The target was a double-stranded DNA-binding domain protein from Candidatus Micrarchaeota, possibly one domain of a longer chain: MSEEEELEQIKKKKLEAKKANEQLKATLRVALEEGAYNRIMNVAVANEELYLTAAKNVLVYYKRTGRKMNEVDLLSLLRAIKEQTETKTTITFHKK

The starting binder was a nanobody of 122 residues: QVQLAESGGGLVQAGGSLRLSCAASGRTSGILAMGWFRQAPGKERDFVAGISWGSGNTYYADSVKGRFTITRDNYKNTLYLQMDSLKPEDTAVYYCKGEVVFTLDGGSLEVWGQGTLVTVSS

Backbone model:
């Protein structure tokens, strides 16, 4: 594989990632009330894993209920994700 | 995870009242919203009422607004549906539904109870 082909692959991946991120933000803006949208965008800066997990839950919730989460509901979601993640970690460590 | 158990169904005359209960157990901290759905024989399951578990905001189908009231008791992890001014058209199996948080392990995203029959006679 030539260096030109590697550079072209890197450029294509960067463009696809940028488009996917912009698409996700646009979809979240439809699925969240303003306060919740601002909150999850702050999460995206601080903790990408939590952000992506929360975003999936928000989109499924919107699809199933037709309702946007407000900031209070988003905070409840974030708390619930943290509790589930801590439970998985505890179970994994106790396996030994 | 979460298990839901409905109760309070039965036979009632038109104009009467019933109160349904749905007790949630298990990993209830993962509940994002709860609601009531109903299914009459030969029909699809229809939304009746819902409540956001965090904010407490309530939502009602137009056919039940002003007659039904959804409430919750966070201490008991129990959802209620107060049904007043019942009509024969309200006859159905009533189901409790929970919207549940999920992570990457692919667990269930929603939970249903087994249903409770409400029969409204004229």
């Amino acid at each position: 594989m030539s260096e030109e082909e590697e550079l072209e692959q890197i450029k294509k991946k960067k463009l696809e990632a940028k488009k996917a991120n912009e698409q996700l933000k646009a979809t979240l803006r439809v699925a969240l009330e303003e306060g919740a949208y601002n909150r999850i965008m702050n999460v995206a800066v601080a903790n990408e894993e939590l952000y992506l997990t929360a975003a999936k839950n928000v989109l499924v919730y919107y699809k199933r209920t037709g309702r946007k989460m407000n900031e209070v509901d988003l905070l409840s979601l974030l708390r619930a994700i943290k509790e589930q993640t801590e439970t998985k970690t505890t179970i994994t460590f106790h396996k030994k | 995870q979460v298990q839901l158990a409905e109760s309070g169904g039965g036979l009632v005359q038109a104009g009467g009242s019933l109160r349904l209960s749905c007790a949630a157990s298990g990993r209830t901290s993962g509940i994002l919203a709860m609601g009531w759905f109903r299914q009459a024989p030969g029909k699809e399951r229809d939304f009746v009422a819902g409540i956001s578990w965090g904010s407490g905001n309530t939502y009602y189908a137009d056919s039940v607004k002003g007659r039904f009231t959804i409430t919750r008791d966070n201490y008991k992890n129990t959802l209620y549906l107060q049904m007043d001014s019942l009509k024969p058209e309200d006859t159905a199996v009533y189901y409790c539904k929970g919207e549940v948080v999920f992570t990457l392990d692919g667990g269930s995203l929603e939970v249903w109870g087994q249903g409770t029959l409400v029969t409204v006679s004229s």

The site was mostly helical, running from target E49 to K88, with a loop carrying R67, M69 and N70. It offered nonpolar surface at V60, Y61, L77 and A80, amid polar residues such as R64, D73, E83 and Q84. All structures and outcomes here came from computation, and none was tested experimentally.

Numbering is sequential along each chain, rather than by an antibody scheme. Edits always refer to the binder, and each variant was made from, and compared with, the best design so far, called the incumbent.

S29H/G54Q was expected to reduce affinity greatly. In CDR1, S29 had hydrogen-bonded to target E83, while G54 in CDR2 had grazed target V72, D73 and S76. Either larger side chain might have crowded the site, but the variant could not be placed reliably.

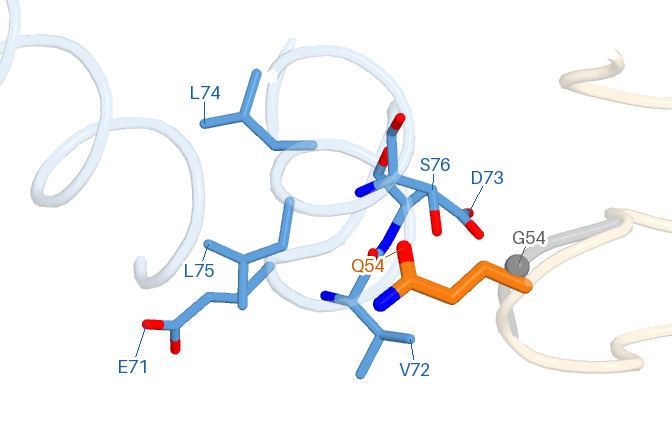
G54Q overlaid on the incumbent's pose near target V72, D73 and S76, with the old side chain gray, the new one orange and target residues blue. Each close-up shows one of several predicted models, with close polar atoms joined by dashes; the discussion ignores those that don't recur across predictions.

N57Q/F102L left computed binding about level. Binder position 57 only brushed target N70 either way. In CDR3, leucine kept F102's contact with target K56 and backbone hydrogen bond to target N57, but gave up packing against N57 and V60. The aromatic ring therefore seemed dispensable, and the starting design stayed.

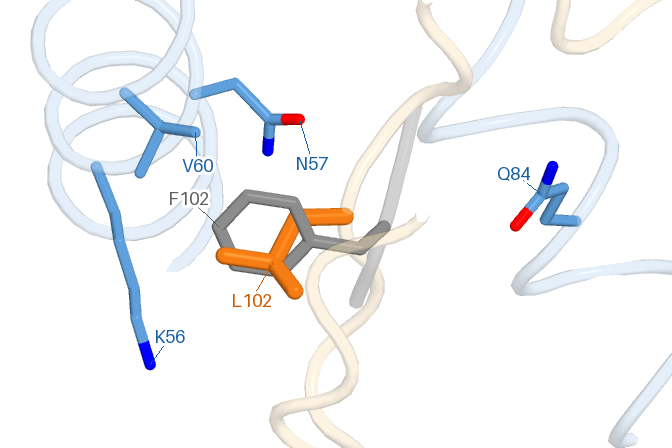
F102L beside target K56, N57 and V60.

With G30I/F102Y, computed binding went down sharply, and no dependable pose emerged. G30 had lain lightly against target A80. Tyrosine added a hydroxyl to the ring that had rested on target K56, N57 and V60, possibly an awkward place for it, though either edit could have been responsible.

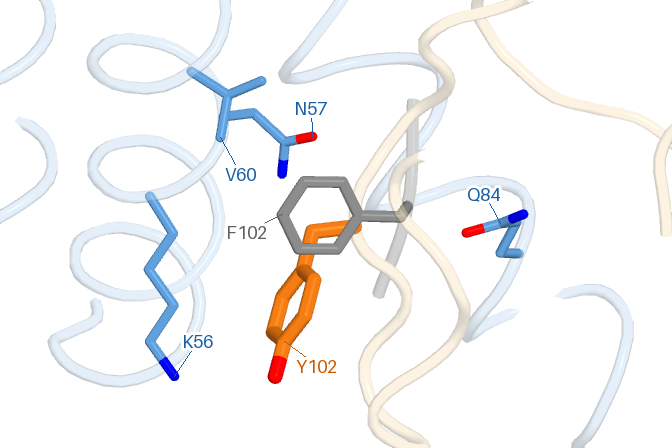
F102Y with target K56, N57 and V60.

The CDR3 pair E99D/V100I was expected to reduce affinity. Aspartate preserved the salt bridge to target R64 but lost glutamate's packing on R64 and T65, suggesting that length mattered alongside charge. Both valine and isoleucine at 100 merely skimmed target N57.

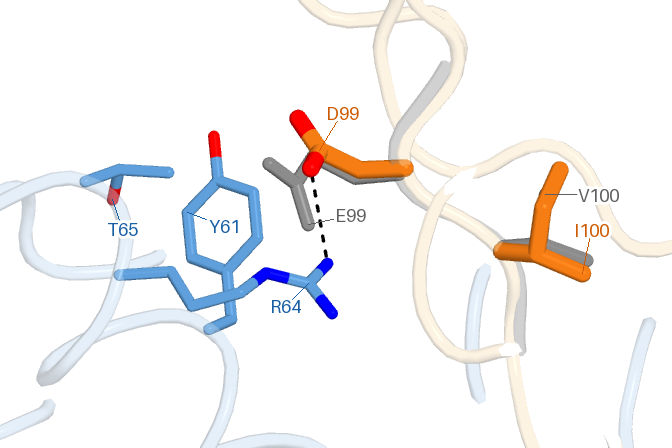
E99D/V100I near target Y61, R64 and T65.

Computed binding fell steeply for V101P/L109S. V101 had nestled against target L77, A80 and Q84, whereas proline retained only L77. Serine still hydrogen-bonded to target R64, as L109's backbone had. Contact with target Q84 also passed from binder T103 to L104, so the rigid proline may have reshaped CDR3.

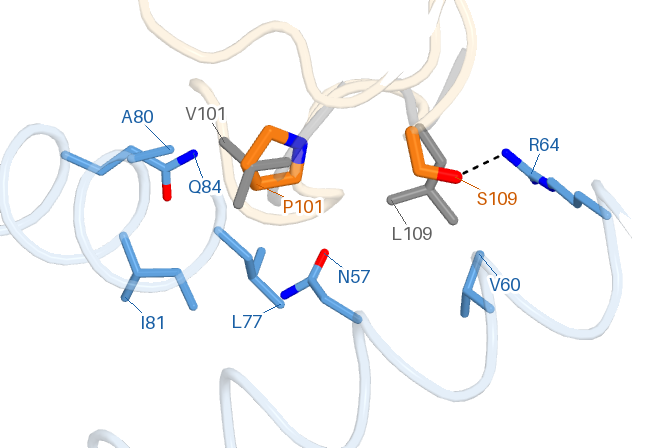
V101P/L109S among target R64, L77, A80 and Q84.

L32V/V100I brought a large predicted loss of affinity and left the binding position uncertain. L32 in CDR1 had spanned target Y61 and L77, a hydrophobic patch that the shorter valine might not reach. The contribution of V100I could not be separated.

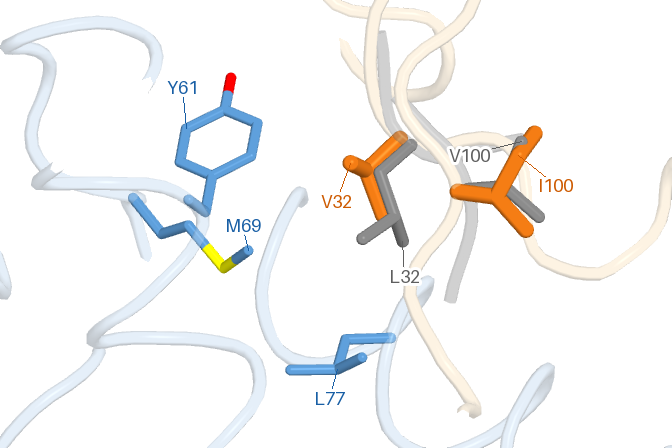
L32V/V100I superimposed on the incumbent's pose, with target Y61, M69 and L77.

For S29G/S52T, computed binding went down. Glycine gave up the hydrogen bond to target E83, while threonine in CDR2, like serine, made only slight contact with target Y61 and D73. Binder L32 and A33 also stopped packing on Y61, hinting that CDR1 had loosened.

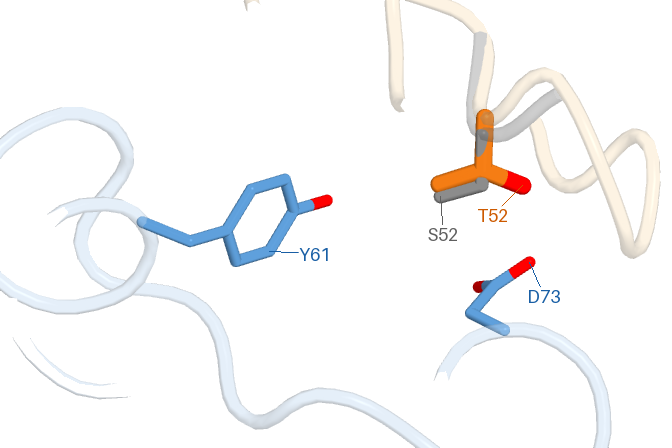
S52T next to target Y61 and D73.

A33M/S55K was expected to reduce affinity substantially, and its pose was unreliable. A33 had sat against target Y61, perhaps with little room for methionine. S55 had contacted target V72 and held D73 through backbone and side-chain hydrogen bonds, a close fit that lysine might disrupt despite its complementary charge.

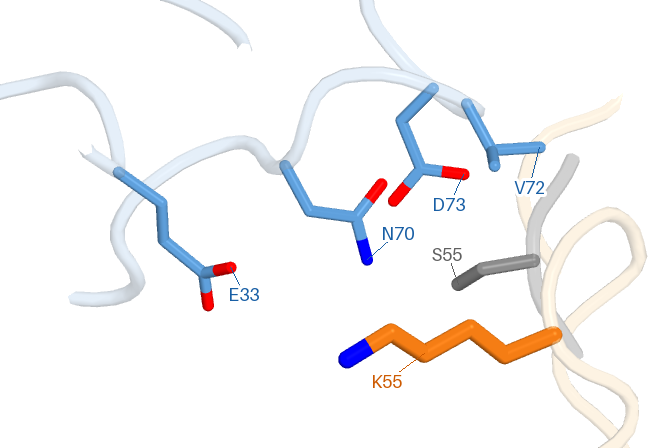
S55K near target N70, V72 and D73.

S52G/W53V sent computed binding far down, with no trustworthy placement. S52 had only grazed target Y61 and D73, and W53 had no consistent target contact. Lost contacts thus explained little, although a change in the shape of CDR2 was possible.

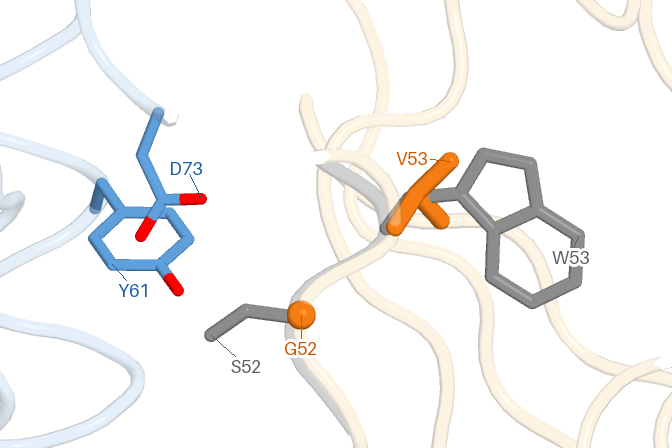
S52G/W53V laid onto the incumbent's pose by target Y61 and D73.

Predicted affinity dropped heavily with Y59E/E110Y, which also lacked a credible pose. Y59 in CDR2 had leaned on target R67, and E110 in CDR3 had packed and formed a salt bridge with target R64. Removing an aromatic partner from one arginine and an acidic partner from the other could each have been costly.

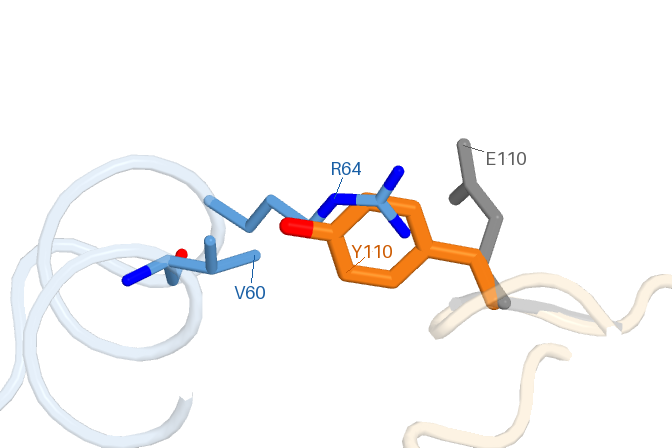
E110Y overlaid on the incumbent's pose beside target V60 and R64.

V101A/L109K was expected to enhance affinity and became the incumbent. Alanine traded valine's packing on target L77, A80 and Q84 for a backbone hydrogen bond to Q84, perhaps because a smaller side chain let the loop approach more closely. Lysine lost L109's backbone bond to target R64 and hardly touched it. The contacts pointed toward alanine, without isolating its effect.

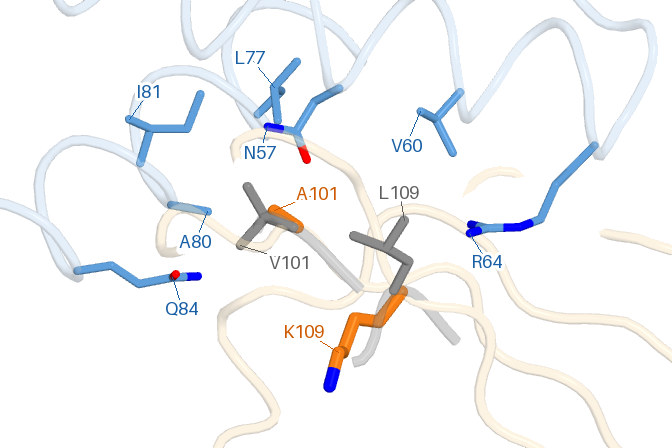
V101A/L109K with target R64, L77, A80 and Q84.

Computed binding went down a long way with V100I/G107L. Position 100 still skimmed target N57, while leucine lost glycine's faint contacts with target K56 and N57. Such small differences did not account for the drop, and strain within CDR3 was only a possibility.

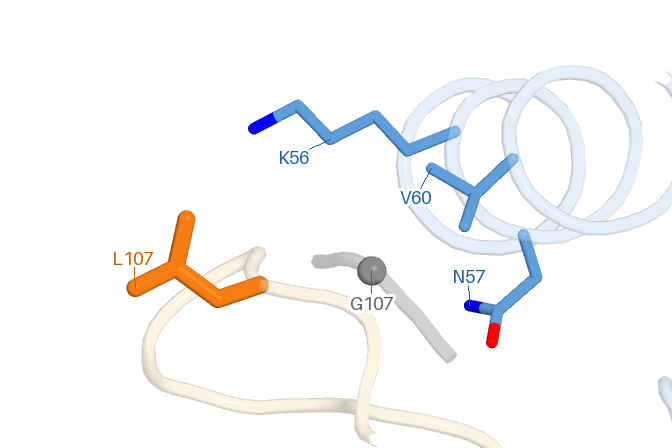
G107L near target K56, N57 and V60.

L32F/G107S/K109N made little difference to predicted affinity, so the incumbent stayed. Phenylalanine added target M69 to leucine's contacts with Y61 and L77. Serine and asparagine gained hydrogen bonds to target K88 and R64, respectively. These gains may have been offset as binder E99 lost packing on target R64 and T65, and binder T103 on target Q84.

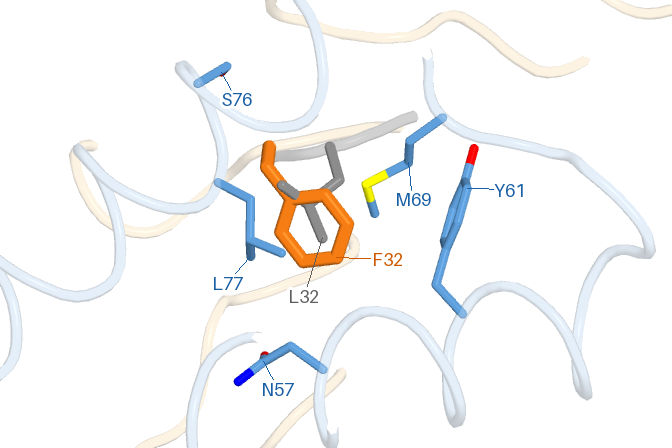
L32F among target Y61, M69 and L77.

With L32F/S52M/W53V, computed binding went up, and all three edits were carried forward. F32 again covered target Y61, M69 and L77. Methionine packed on target Y61 and D73, which serine had only brushed, while V53 lightly touched target S76. Binder A33 lost contact with Y61, but fuller coverage by the two larger side chains plausibly outweighed that.

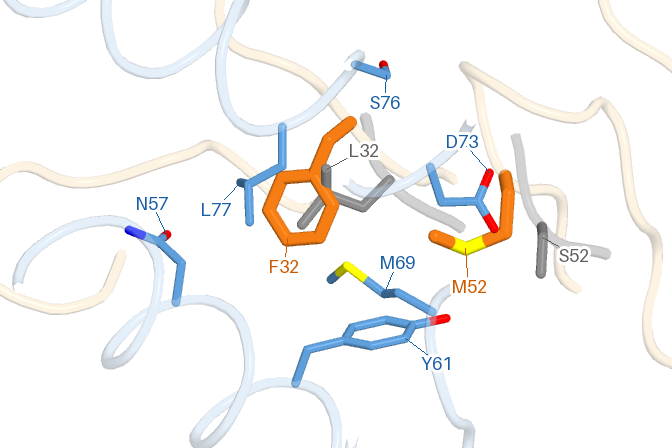
L32F/S52M around target Y61, M69, D73 and L77.

V100I/A101V was expected to reduce affinity severely. Restored valine touched more of the target, adding L77 and Q84 to alanine's packing on A80 and I81, yet the backbone hydrogen bond to Q84 disappeared. Extra bulk may have held the loop away. However, I100, still at the fringe by target N57, had accompanied a predicted loss every time it appeared.

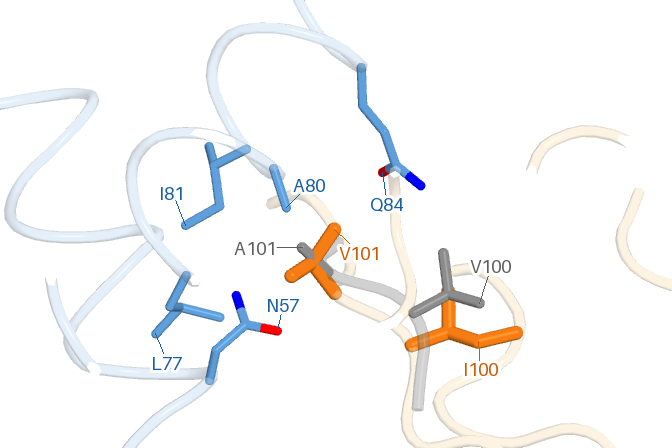
V100I/A101V facing target N57, L77, A80, I81 and Q84.

R27V/A101I also lowered computed binding greatly. Valine abandoned the contact that R27 in CDR1 had made with target T87. Isoleucine packed on target A80, I81 and Q84 without the backbone bond to Q84, and binder S55 lost its backbone bond to target D73. This fitted a preference for a small residue at 101, though R27V might have shared the cost.

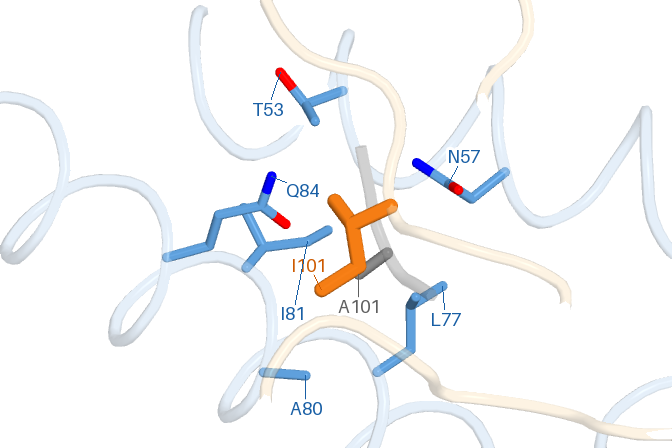
A101I against target A80, I81 and Q84.

Under F32L/E110L, computed binding went down. Leucine at 32 kept target L77 but lost Y61 and M69. Leucine at 110 still packed on target R64 but could not form a salt bridge. Both reduced aromatic coverage and the missing charge were plausible causes.

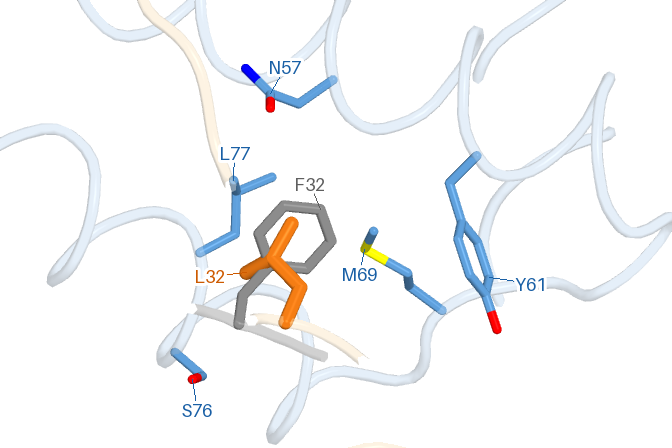
F32L with target Y61, M69 and L77.

S29K/G30I was expected to enhance affinity and replaced the incumbent. Lysine kept serine's packing on target E83 and brought an opposite charge, although no salt bridge appeared. Isoleucine packed on target E83 and Q84, where glycine had only grazed A80 and Q84. Binder T103 also gained a hydrogen bond to target K88. G30I's earlier poor showing therefore probably reflected F102Y or the different background.

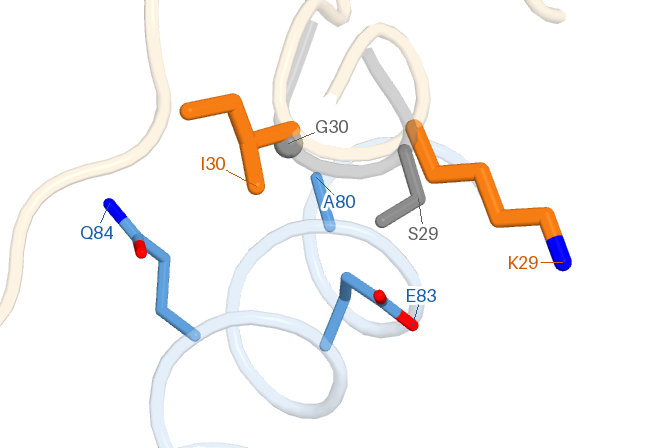
S29K/G30I along target A80, E83 and Q84.

L104Q/E110D was predicted to reduce affinity. Glutamine exchanged leucine's packing on target L52, T53 and K56 for hydrogen bonds to T53 and the backbone of E49. Aspartate lost the salt bridge to target R64, presumably falling short of it. Bonds from binder R27 to target Q84 and binder T103 to target K88 also vanished. The new polar contacts apparently did not compensate.

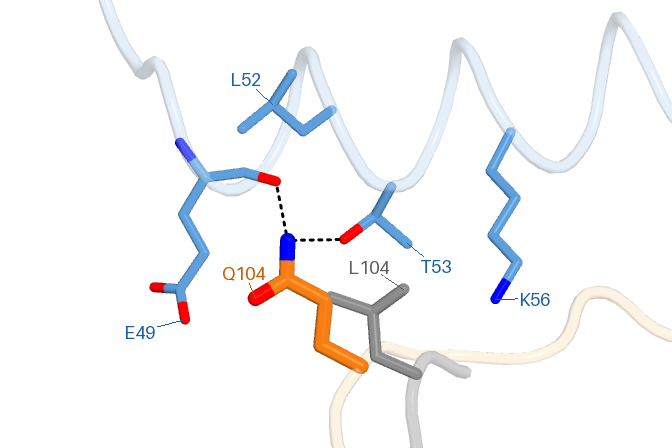
L104Q beside target E49, L52, T53 and K56.

The best design overall combined S29K/G30I/L32F/S52M/W53V/V101A/L109K. It had a confidently modelled interface and was expected to bind far more strongly than the start: QVQLAESGGGLVQAGGSLRLSCAASGRTKIIFAMGWFRQAPGKERDFVAGIMVGSGNTYYADSVKGRFTITRDNYKNTLYLQMDSLKPEDTAVYYCKGEVAFTLDGGSKEVWGQGTLVTVSS

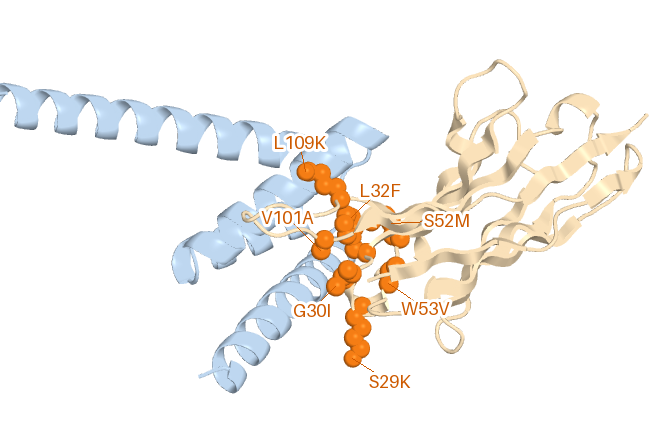
The final complex, with the target pale blue, the binder pale orange and side chains differing from the start as orange spheres.

Because edits always came in groups, the preference at any one position remained an inference. The predictions favored large hydrophobic side chains, F32 and M52, around target Y61, with F32 also reaching M69 and L77. Along the target helix from A80 to K88, they favored a small A101 whose backbone could bond to Q84, flanked by binder R27, K29 and I30. They also favored keeping glutamates at binder 99 and 110 for target R64, a compact S55 for target D73, Y59 for target R67, and nonpolar residues at binder 102 and 104 for the surface from target L52 to V60.

Changes to avoid, by the same predictions, included shortening either glutamate or removing the charge at 110, shrinking position 32, placing proline or a branched side chain at 101, and introducing I100 or Y102. Added contacts alone were a poor guide, since they sometimes came at the expense of a backbone hydrogen bond or of packing elsewhere.